Fitting a nanobody to a DsrE family protein

A surface rich in glycine offers a binder exposed backbone and few side chains to grip. This site on an archaeal DsrE family protein combines such backbone with helices where acidic and hydrophobic side chains lie close together, so a binder has to cover greasy spots without leaving the neighboring polar groups unpaired.

The target sequence is MPGALYLLLSGPADAGRALELLRLAESQAGSGDHGVAVLLQGDAVAWLAGGDSDEATGAPLAEAQSTLQVISELGGAVFACSHSLAERGIVPALKVREALAPQRVSQAIARGWQVISG

The starting nanobody is QVQLQESGGGLVQPGGSLRLSCAASGFDLDDNPLYWVRQAPEKGLEWVSTILVKYGKIYYKDSVKGRFTVSRDNAKNTLYLQMNSLKPEDAAQYYCARPKGGGYEGYESLYRGQGTQVTVSS

Here is the predicted structure of the unmutated complex.
């Protein structure tokens, strides 16, 4: 089965949408279709923020980060848009690959992968 | 050295049950994802289940969900696959496996054992 690039655009202000996309990515990474990548772009790079946030935002952040770690452990790739990180002053608290989002999307399409955004 | 040894296969009738074992040596079950995969004659490897012990996560192929259950015994460093309600399409050589390398760039190779045969016939 071809792989999928999960383009995560939703940040903590829309945590429900973001977490649902991440759960789909995890499910695919756990299956026999091991081609999964997650690319965090725009507001979604805030999911990579370090340090303790307040408890009202901490549970969605903890779930997003744990899910990204599980995806990585299952062999998926986690990319963060370098422009999005720089614009927001975010230093990733997770091990991620910085990338240019158009390049990663183009590469996924060239490989015949699905691009799924949320 | 990483070694995996499967056992517990056999001949069963449709609807029957078997429990496969995977004895691991040279690594801890907690360290890596482990797979159950199977291969029918003249077919490629088919993914059945993944366990990521460190995170308590188990994933199943849809066609086996509800019929197959993965479990483990850490004291014996052994993984199990309980197979219930077996169907003829489940007949295959079953392997437990771990990846040799990273997954994003493609699935290069698996460490696996010799496998154990499951035969389902009426």
């Amino acid at each position: 089965m071809p792989g999928a690039l999960y383009l995560l655009l939703s940040g903590p202000a829309d945590a429900g949408r973001a977490l649902e996309l991440l759960r789909l990515a995890e499910s695919q990474a756990g299956s026999g279709d091991h081609g999964v990548a997650v690319l965090l772009q725009g507001d979604a790079v805030a999911w990579l923020a370090g340090g303790d946030s307040d408890e009202a935002t901490g549970a969605p952040l903890a779930e997003a980060q744990s899910t990204l770690q599980v995806i990585s452990e299952l062999g998926g790739a986690v990319f963060a848009c370098s422009h999005s990180l720089a614009e927001r002053g975010i230093v990733p608290a997770l091990k991620v690959r910085e990338a240019l989002a158009p390049q990663r999307v183009s590469q996924a399409i060239a490989r015949g992968w699905q691009v799924i955004s949320g | 050295q990483v070694q995996l040894q499967e056992s517990g296969g056999g001949l069963v009738q449709p609807g029957g049950s078997l429990r496969l074992s995977c004895a691991a040596s040279g690594f801890d079950l907690d360290d890596n994802p482990l797979y159950w995969v199977r291969q029918a004659p003249e077919k490629g490897l088919e993914w059945v289940s993944t366990i990521l012990v460190k995170y308590g996560k188990i994933y199943y192929k849809d066609s086996v969900k509800g019929r197959f259950t993965v479990s483990r015994d850490n004291a014996k460093n052994t993984l199990y696959l309980q197979m219930n309600s077996l169907k003829p399409e489940d007949a295959a050589q079953y392997y437990c496996a771990r990846p040799k390398g990273g997954g994003y760039e493609g699935y290069e190779s698996l460490y696996r054992g010799q496998g154990t045969q499951v035969t389902v016939s009426s």

All structures and binding effects described here are computed, and none has been measured. Numbering runs sequentially along each chain and follows no antibody scheme. Each trial makes one change to the parent sequence, meaning the best design so far.

Trial 1 makes the change Tyr55→Phe in the binder's CDR2 loop, and predicted affinity stays about the same. Tyrosine rests against target Val70 and Glu73, and phenylalanine does likewise while also reaching Gln69. The hydroxyl therefore seems dispensable. New contacts elsewhere, including a salt bridge from binder Lys54 to target Glu73, bring no clear benefit, and the parent sequence stands.

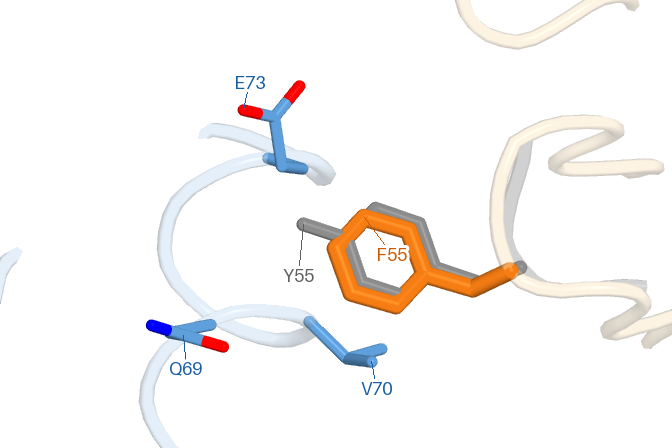
Tyr55→Phe, with the old side chain in gray, the new one in orange, and target Gln69, Val70 and Glu73 in blue. Dashes in these pictures mark polar contacts in a single prediction; some don't hold up in repeat predictions, and the text doesn't count them.

In trial 2, Tyr59→Val in CDR2 is expected to hurt badly. The tyrosine hydrogen-bonds to target Glu26 and lies across Glu26, Gly30 and Leu74. With valine, the binder has no reliable predicted placement, probably because so short a side chain cannot span that patch. Tyr59 stays.

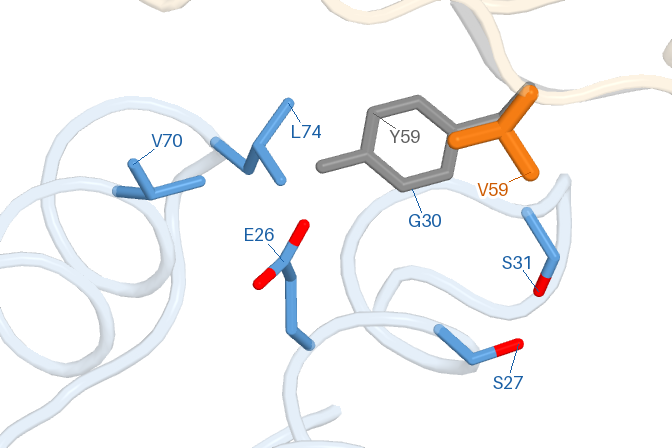
Tyr59→Val laid onto the parent's pose, near target Glu26, Gly30 and Leu74.

Trial 3, Tyr55→His, leaves the modelled interaction essentially unchanged. Histidine keeps the contacts with target Val70 and Glu73 and adds a hydrogen bond to the glutamate. That bond may merely replace one with water, a common situation on protein surfaces. The change is not kept.

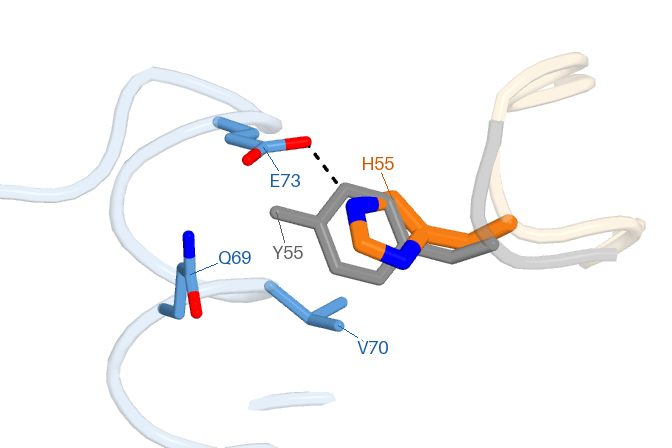
Tyr55→His beside target Gln69, Val70 and Glu73.

With Tyr59→Asn in trial 4, predicted affinity is far lower, and the change is dropped. No trustworthy bound structure emerges. Asparagine can form hydrogen bonds, but it presumably lacks the reach and broad face that let tyrosine engage target Glu26 and Leu74 together.

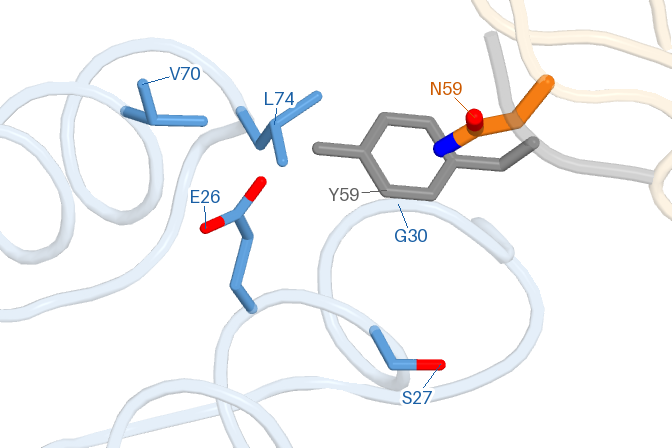
Tyr59→Asn near target Glu26, Gly30 and Leu74.

Trial 5 brings Tyr59→Lys, which is predicted to impair binding severely. Lysine could in principle pair with target Glu26, yet the complex cannot be modelled with confidence. An opposite charge is apparently no substitute for the ring lying over target Gly30 and Leu74, and the parent sequence keeps its tyrosine.

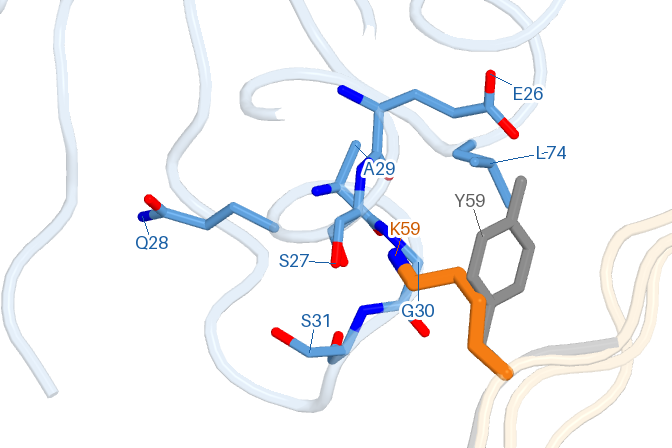
Tyr59→Lys placed on the parent's pose, with target Glu26, Gly30 and Leu74.

Trial 6 moves to CDR3 with Tyr104→Thr, and the modelled interaction gets weaker. The tyrosine contacts target Ala37, Ala77, Phe79 and Trp113, while its backbone hydrogen-bonds to that of Gly75. The variant's placement is uncertain, but a small, polar side chain plausibly covers these hydrophobic residues poorly. Tyr104 remains.

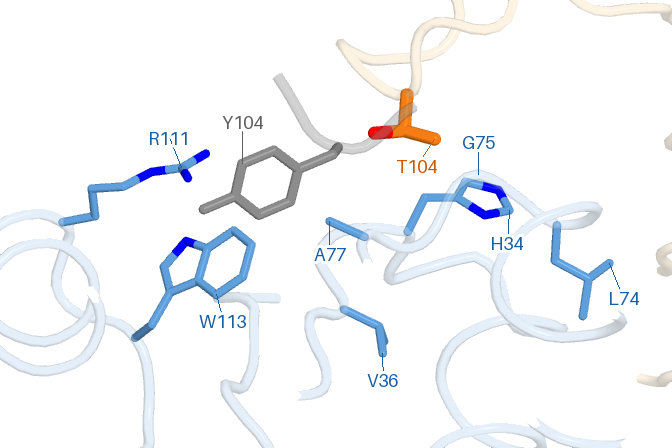
Tyr104→Thr overlaid on the parent's pose, near target Gly75, Ala77 and Trp113.

Tyr35→Asp, the CDR1 change in trial 7, is expected to hurt and is set aside. The tyrosine only grazes target Leu74, yet with aspartate the binder finds no dependable position. Losing so light a contact hardly explains this. A charge near the leucine may be costly, or the ring may support the binder's own loops.

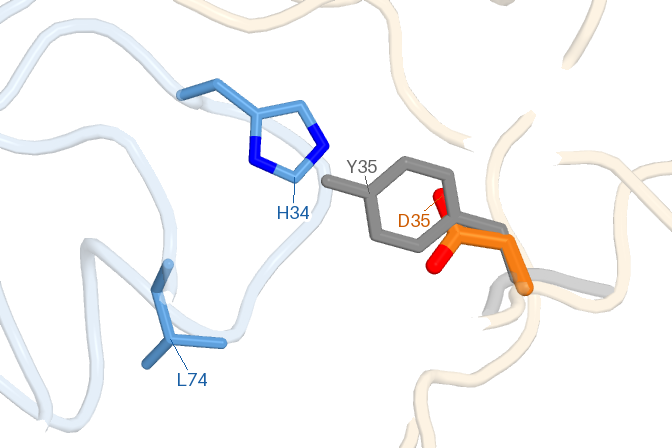
Tyr35→Asp laid onto the parent's pose, beside target His34 and Leu74.

Trial 8 makes Tyr35→Phe, with no clear effect on predicted binding. Phenylalanine has no lasting contact with the target, so the brush with Leu74 appears unnecessary. Taken with the aspartate result, this suggests that bulk or neutrality matters here. The parent sequence is unchanged.

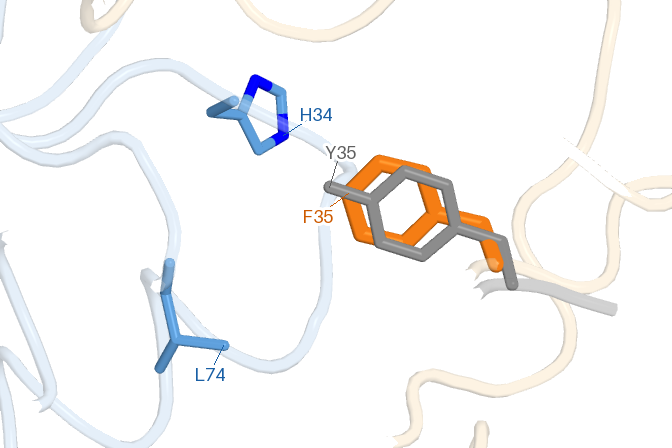
Tyr35→Phe with target His34 and Leu74.

After Thr50→Gln in CDR2, trial 9, the modelled interaction gets much weaker. Threonine hydrogen-bonds to the backbone of target Gly30, whereas the glutamine variant yields no convincing complex. Glycine permits a close approach, and the longer side chain probably does not fit the gap. Thr50 is retained.

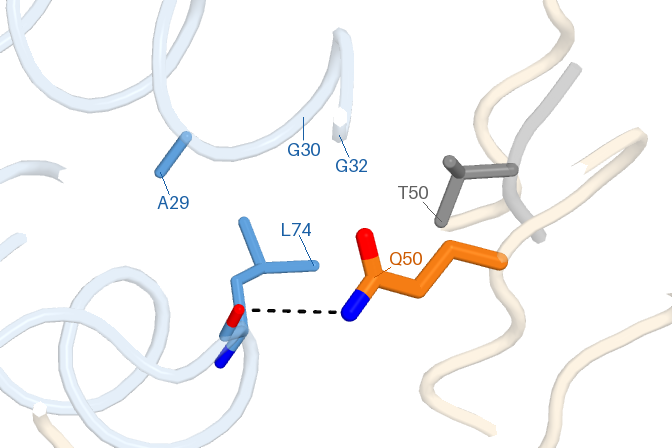
Thr50→Gln near target Ala29, Gly30 and Gly32.

In trial 10, Tyr104→Ile leaves predicted affinity about level and is not carried forward. Of tyrosine's contacts, isoleucine keeps only the one with target Trp113. It still fares better than the similarly branched threonine, which suggests that hydrophobic bulk is useful here.

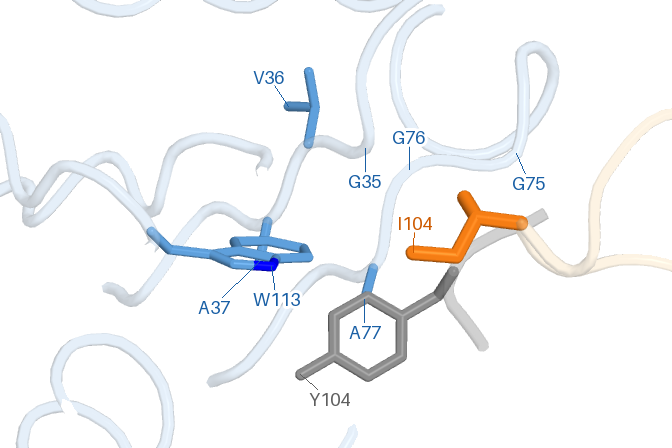
Tyr104→Ile among target Ala37, Gly75, Ala77 and Trp113.

Trial 11, Tyr107→Leu in CDR3, is predicted to improve binding. Tyrosine has no persistent target contact, while leucine settles against Gly32. Binder Tyr104 also shifts, leaving target Ala37, Ala77 and Phe79 to lie on Gly32 and hydrogen-bond to its backbone. The smaller residue may let CDR3 sit more snugly on this target loop, so the benefit could be partly indirect. Leu107 joins the parent sequence.

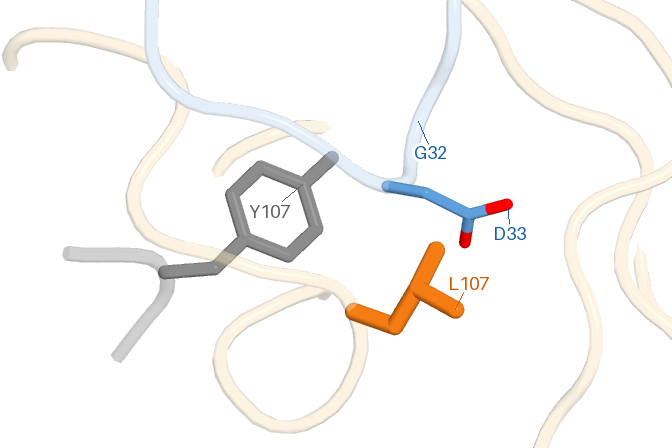
Tyr107→Leu by target Gly32 and Asp33, with the old binder laid onto the new pose.

With Tyr55→Met in trial 12, the modelled interaction gets stronger. Where the ring met target Val70 and Glu73, methionine's contact here is with Val70. Nearby, binder Leu52 reaches Val70 too, and binder Lys54 leans on Glu73. Since phenylalanine and histidine made little difference, a flexible, nonpolar chain may suit this helix better than a rigid ring. Met55 is carried forward.

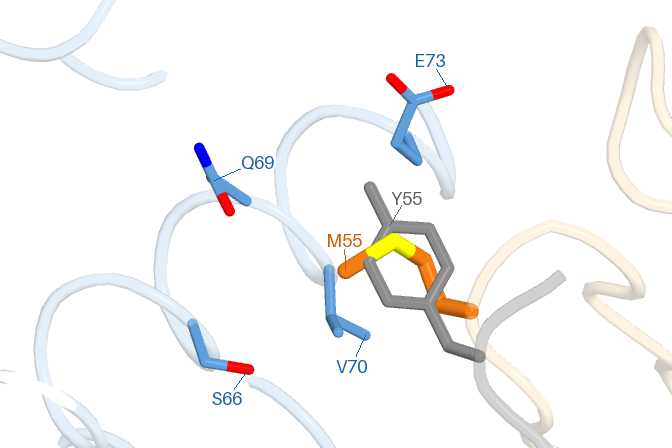
Tyr55→Met alongside target Ser66, Gln69, Val70 and Glu73.

Trial 13 makes Tyr104→Leu, and predicted affinity is lower. In the current parent sequence, tyrosine lies along target Gly32, His34 and Gly35, with hydrogen bonds to the backbones of Gly32 and Gly75. Leucine touches Gly35, Val36 and Trp113 but loses those bonds, a likely source of the penalty. Isoleucine was tolerated before Tyr104 shifted, so the two results need not conflict. Tyrosine stays.

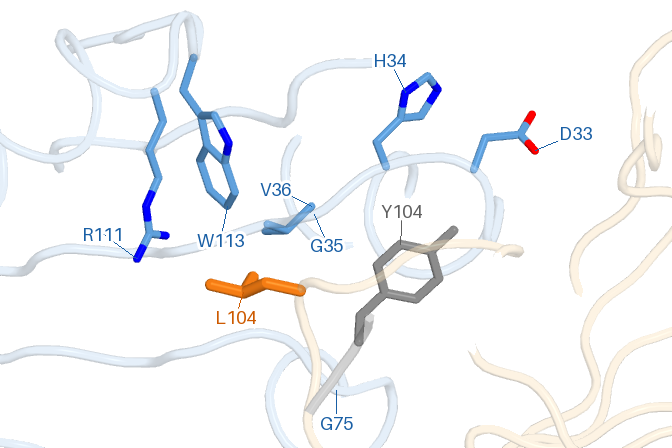
Tyr104→Leu near target His34, Gly35, Val36, Gly75 and Trp113.

Gly103→Tyr, the CDR3 change in trial 14, is expected to help. Glycine just skims target Gly75, whereas tyrosine extends over Gly76 and Ala77. Covering this extra surface seems to outweigh the loss of contacts from binder Trp47 to target Asp33 and from binder Leu52 to target Val70. The parent sequence takes on Tyr103.

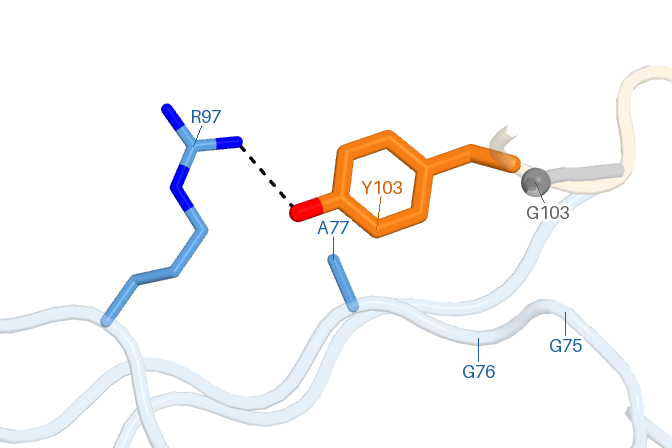
Gly103→Tyr with target Gly75, Gly76, Ala77 and Arg97.

In trial 15, Lys54→Tyr in CDR2 is predicted to impair binding greatly. Lysine lies against target Glu73 and forms a salt bridge with it, while the tyrosine variant cannot be placed reliably. Either the lost charge or the added bulk could be responsible. Lys54 is kept.

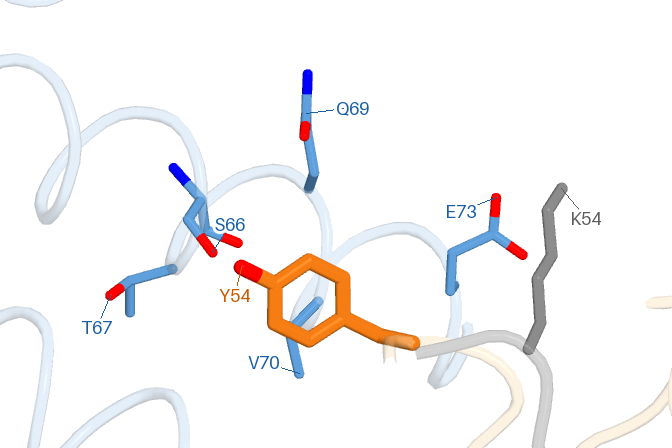
Lys54→Tyr superimposed on the parent's pose, near target Gln69, Val70 and Glu73.

Trial 16, Tyr59→Trp, is expected neither to help nor to hurt, so the parent sequence stands. Tryptophan gives up the hydrogen bond to target Glu26 but still covers Glu26, Gly30 and Leu74, and it adds Val70. Set beside valine, asparagine and lysine, it points to a large aromatic face as the main requirement.

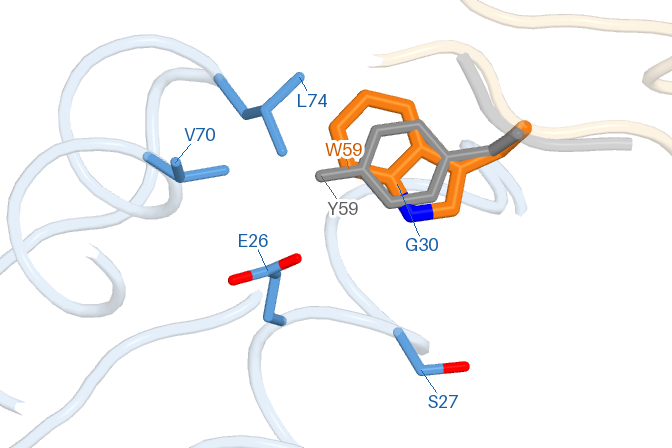
Tyr59→Trp beside target Glu26, Gly30, Val70 and Leu74.

With Lys54→Asn in trial 17, predicted affinity hardly moves, and lysine remains. The salt bridge to target Glu73 gives way to a faint contact, while binder Met55 picks up target Gln69. The charge thus looks dispensable, making bulk the likelier problem with tyrosine at this position.

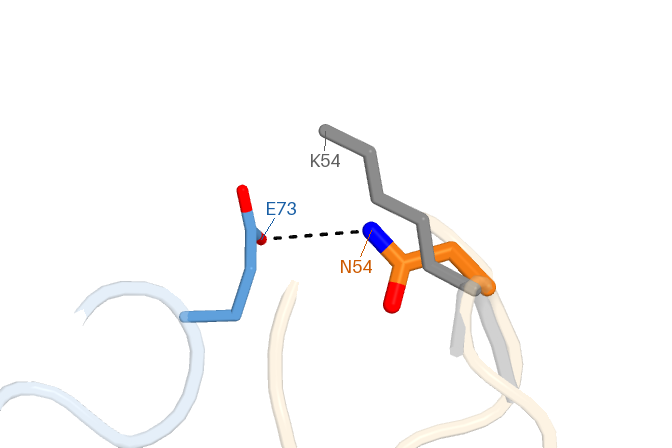
Lys54→Asn next to target Glu73.

Trial 18 introduces Tyr103→Glu, and the modelled interaction is about as strong as before. Glutamate loses the contact with target Gly76, keeps Ala77 and forms a salt bridge with Arg97. Charge pairing appears to compensate for the reduced coverage, but with no clear gain, Tyr103 stays.

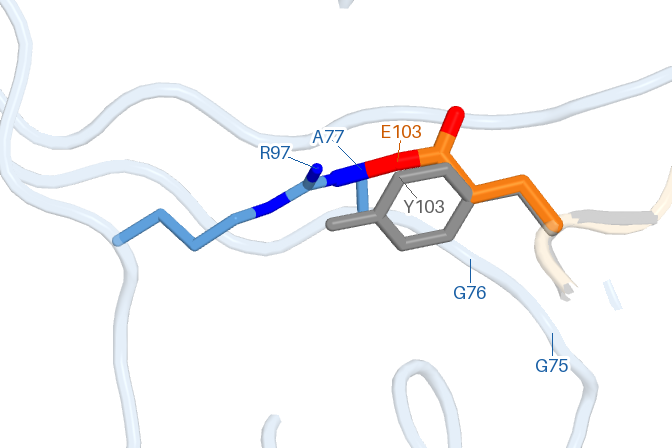
Tyr103→Glu near target Gly76, Ala77 and Arg97.

In trial 19, Leu107→Ile makes little difference to predicted binding and is not adopted. Leucine only brushes target Gly32 in this parent sequence, and isoleucine does the same. So light a contact probably cannot distinguish the two shapes.

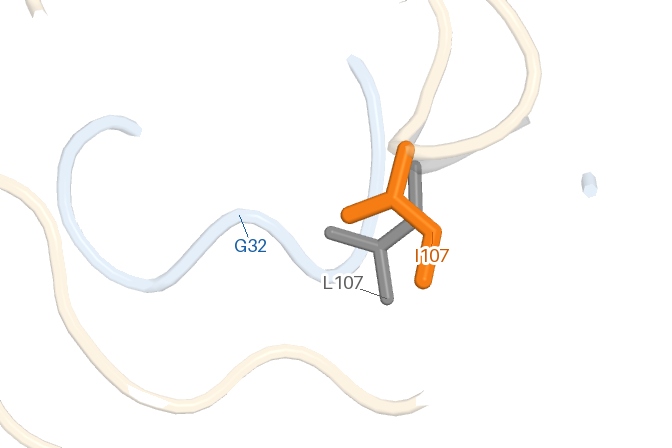
Leu107→Ile beside target Gly32.

The best design overall combines Tyr55→Met, Gly103→Tyr and Tyr107→Leu, and its predicted affinity is far higher than that of the starting nanobody. Its interface is modelled with confidence.

Its sequence is QVQLQESGGGLVQPGGSLRLSCAASGFDLDDNPLYWVRQAPEKGLEWVSTILVKMGKIYYKDSVKGRFTVSRDNAKNTLYLQMNSLKPEDAAQYYCARPKGGYYEGLESLYRGQGTQVTVSS

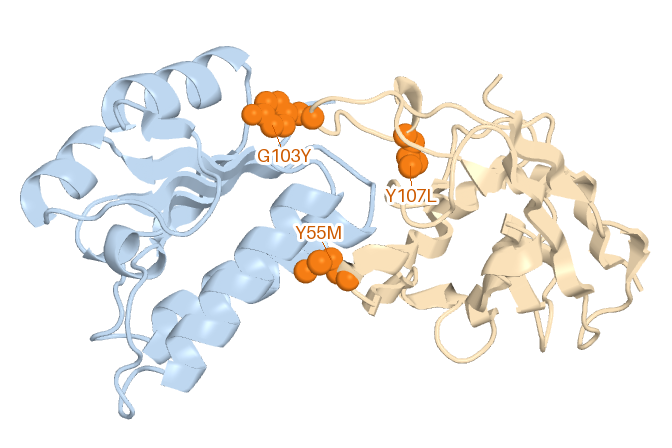
The final complex, with the target in pale blue, the binder in pale orange, and side chains that differ from the start as orange spheres.

The predictions favor a binder anchored through CDR2. Position 59 needs a large aromatic, tyrosine or tryptophan, over target Glu26, Gly30 and Leu74, and position 50 suits a compact threonine bonded to the Gly30 backbone. Methionine does best at 55, against target Val70 and, in the final model, Glu73. Position 54 accepts lysine or asparagine. Around this core, binder Pro33 and Leu52 meet target Leu74, binder Lys57 pairs with Glu26, and framework Trp47 lies on target Ser31 and Gly32, although no trial tests their importance.

In CDR3, the predictions favor tyrosine at 104, bonded to the target backbone at Gly32 and Gly75. They also favor a side chain at 103 that reaches target Ala77, either tyrosine or glutamate, and leucine or isoleucine at 107. They argue against valine, asparagine or lysine at 59, glutamine at 50, a bulky tyrosine at 54, threonine or leucine at 104, and aspartate in place of the ring at 35.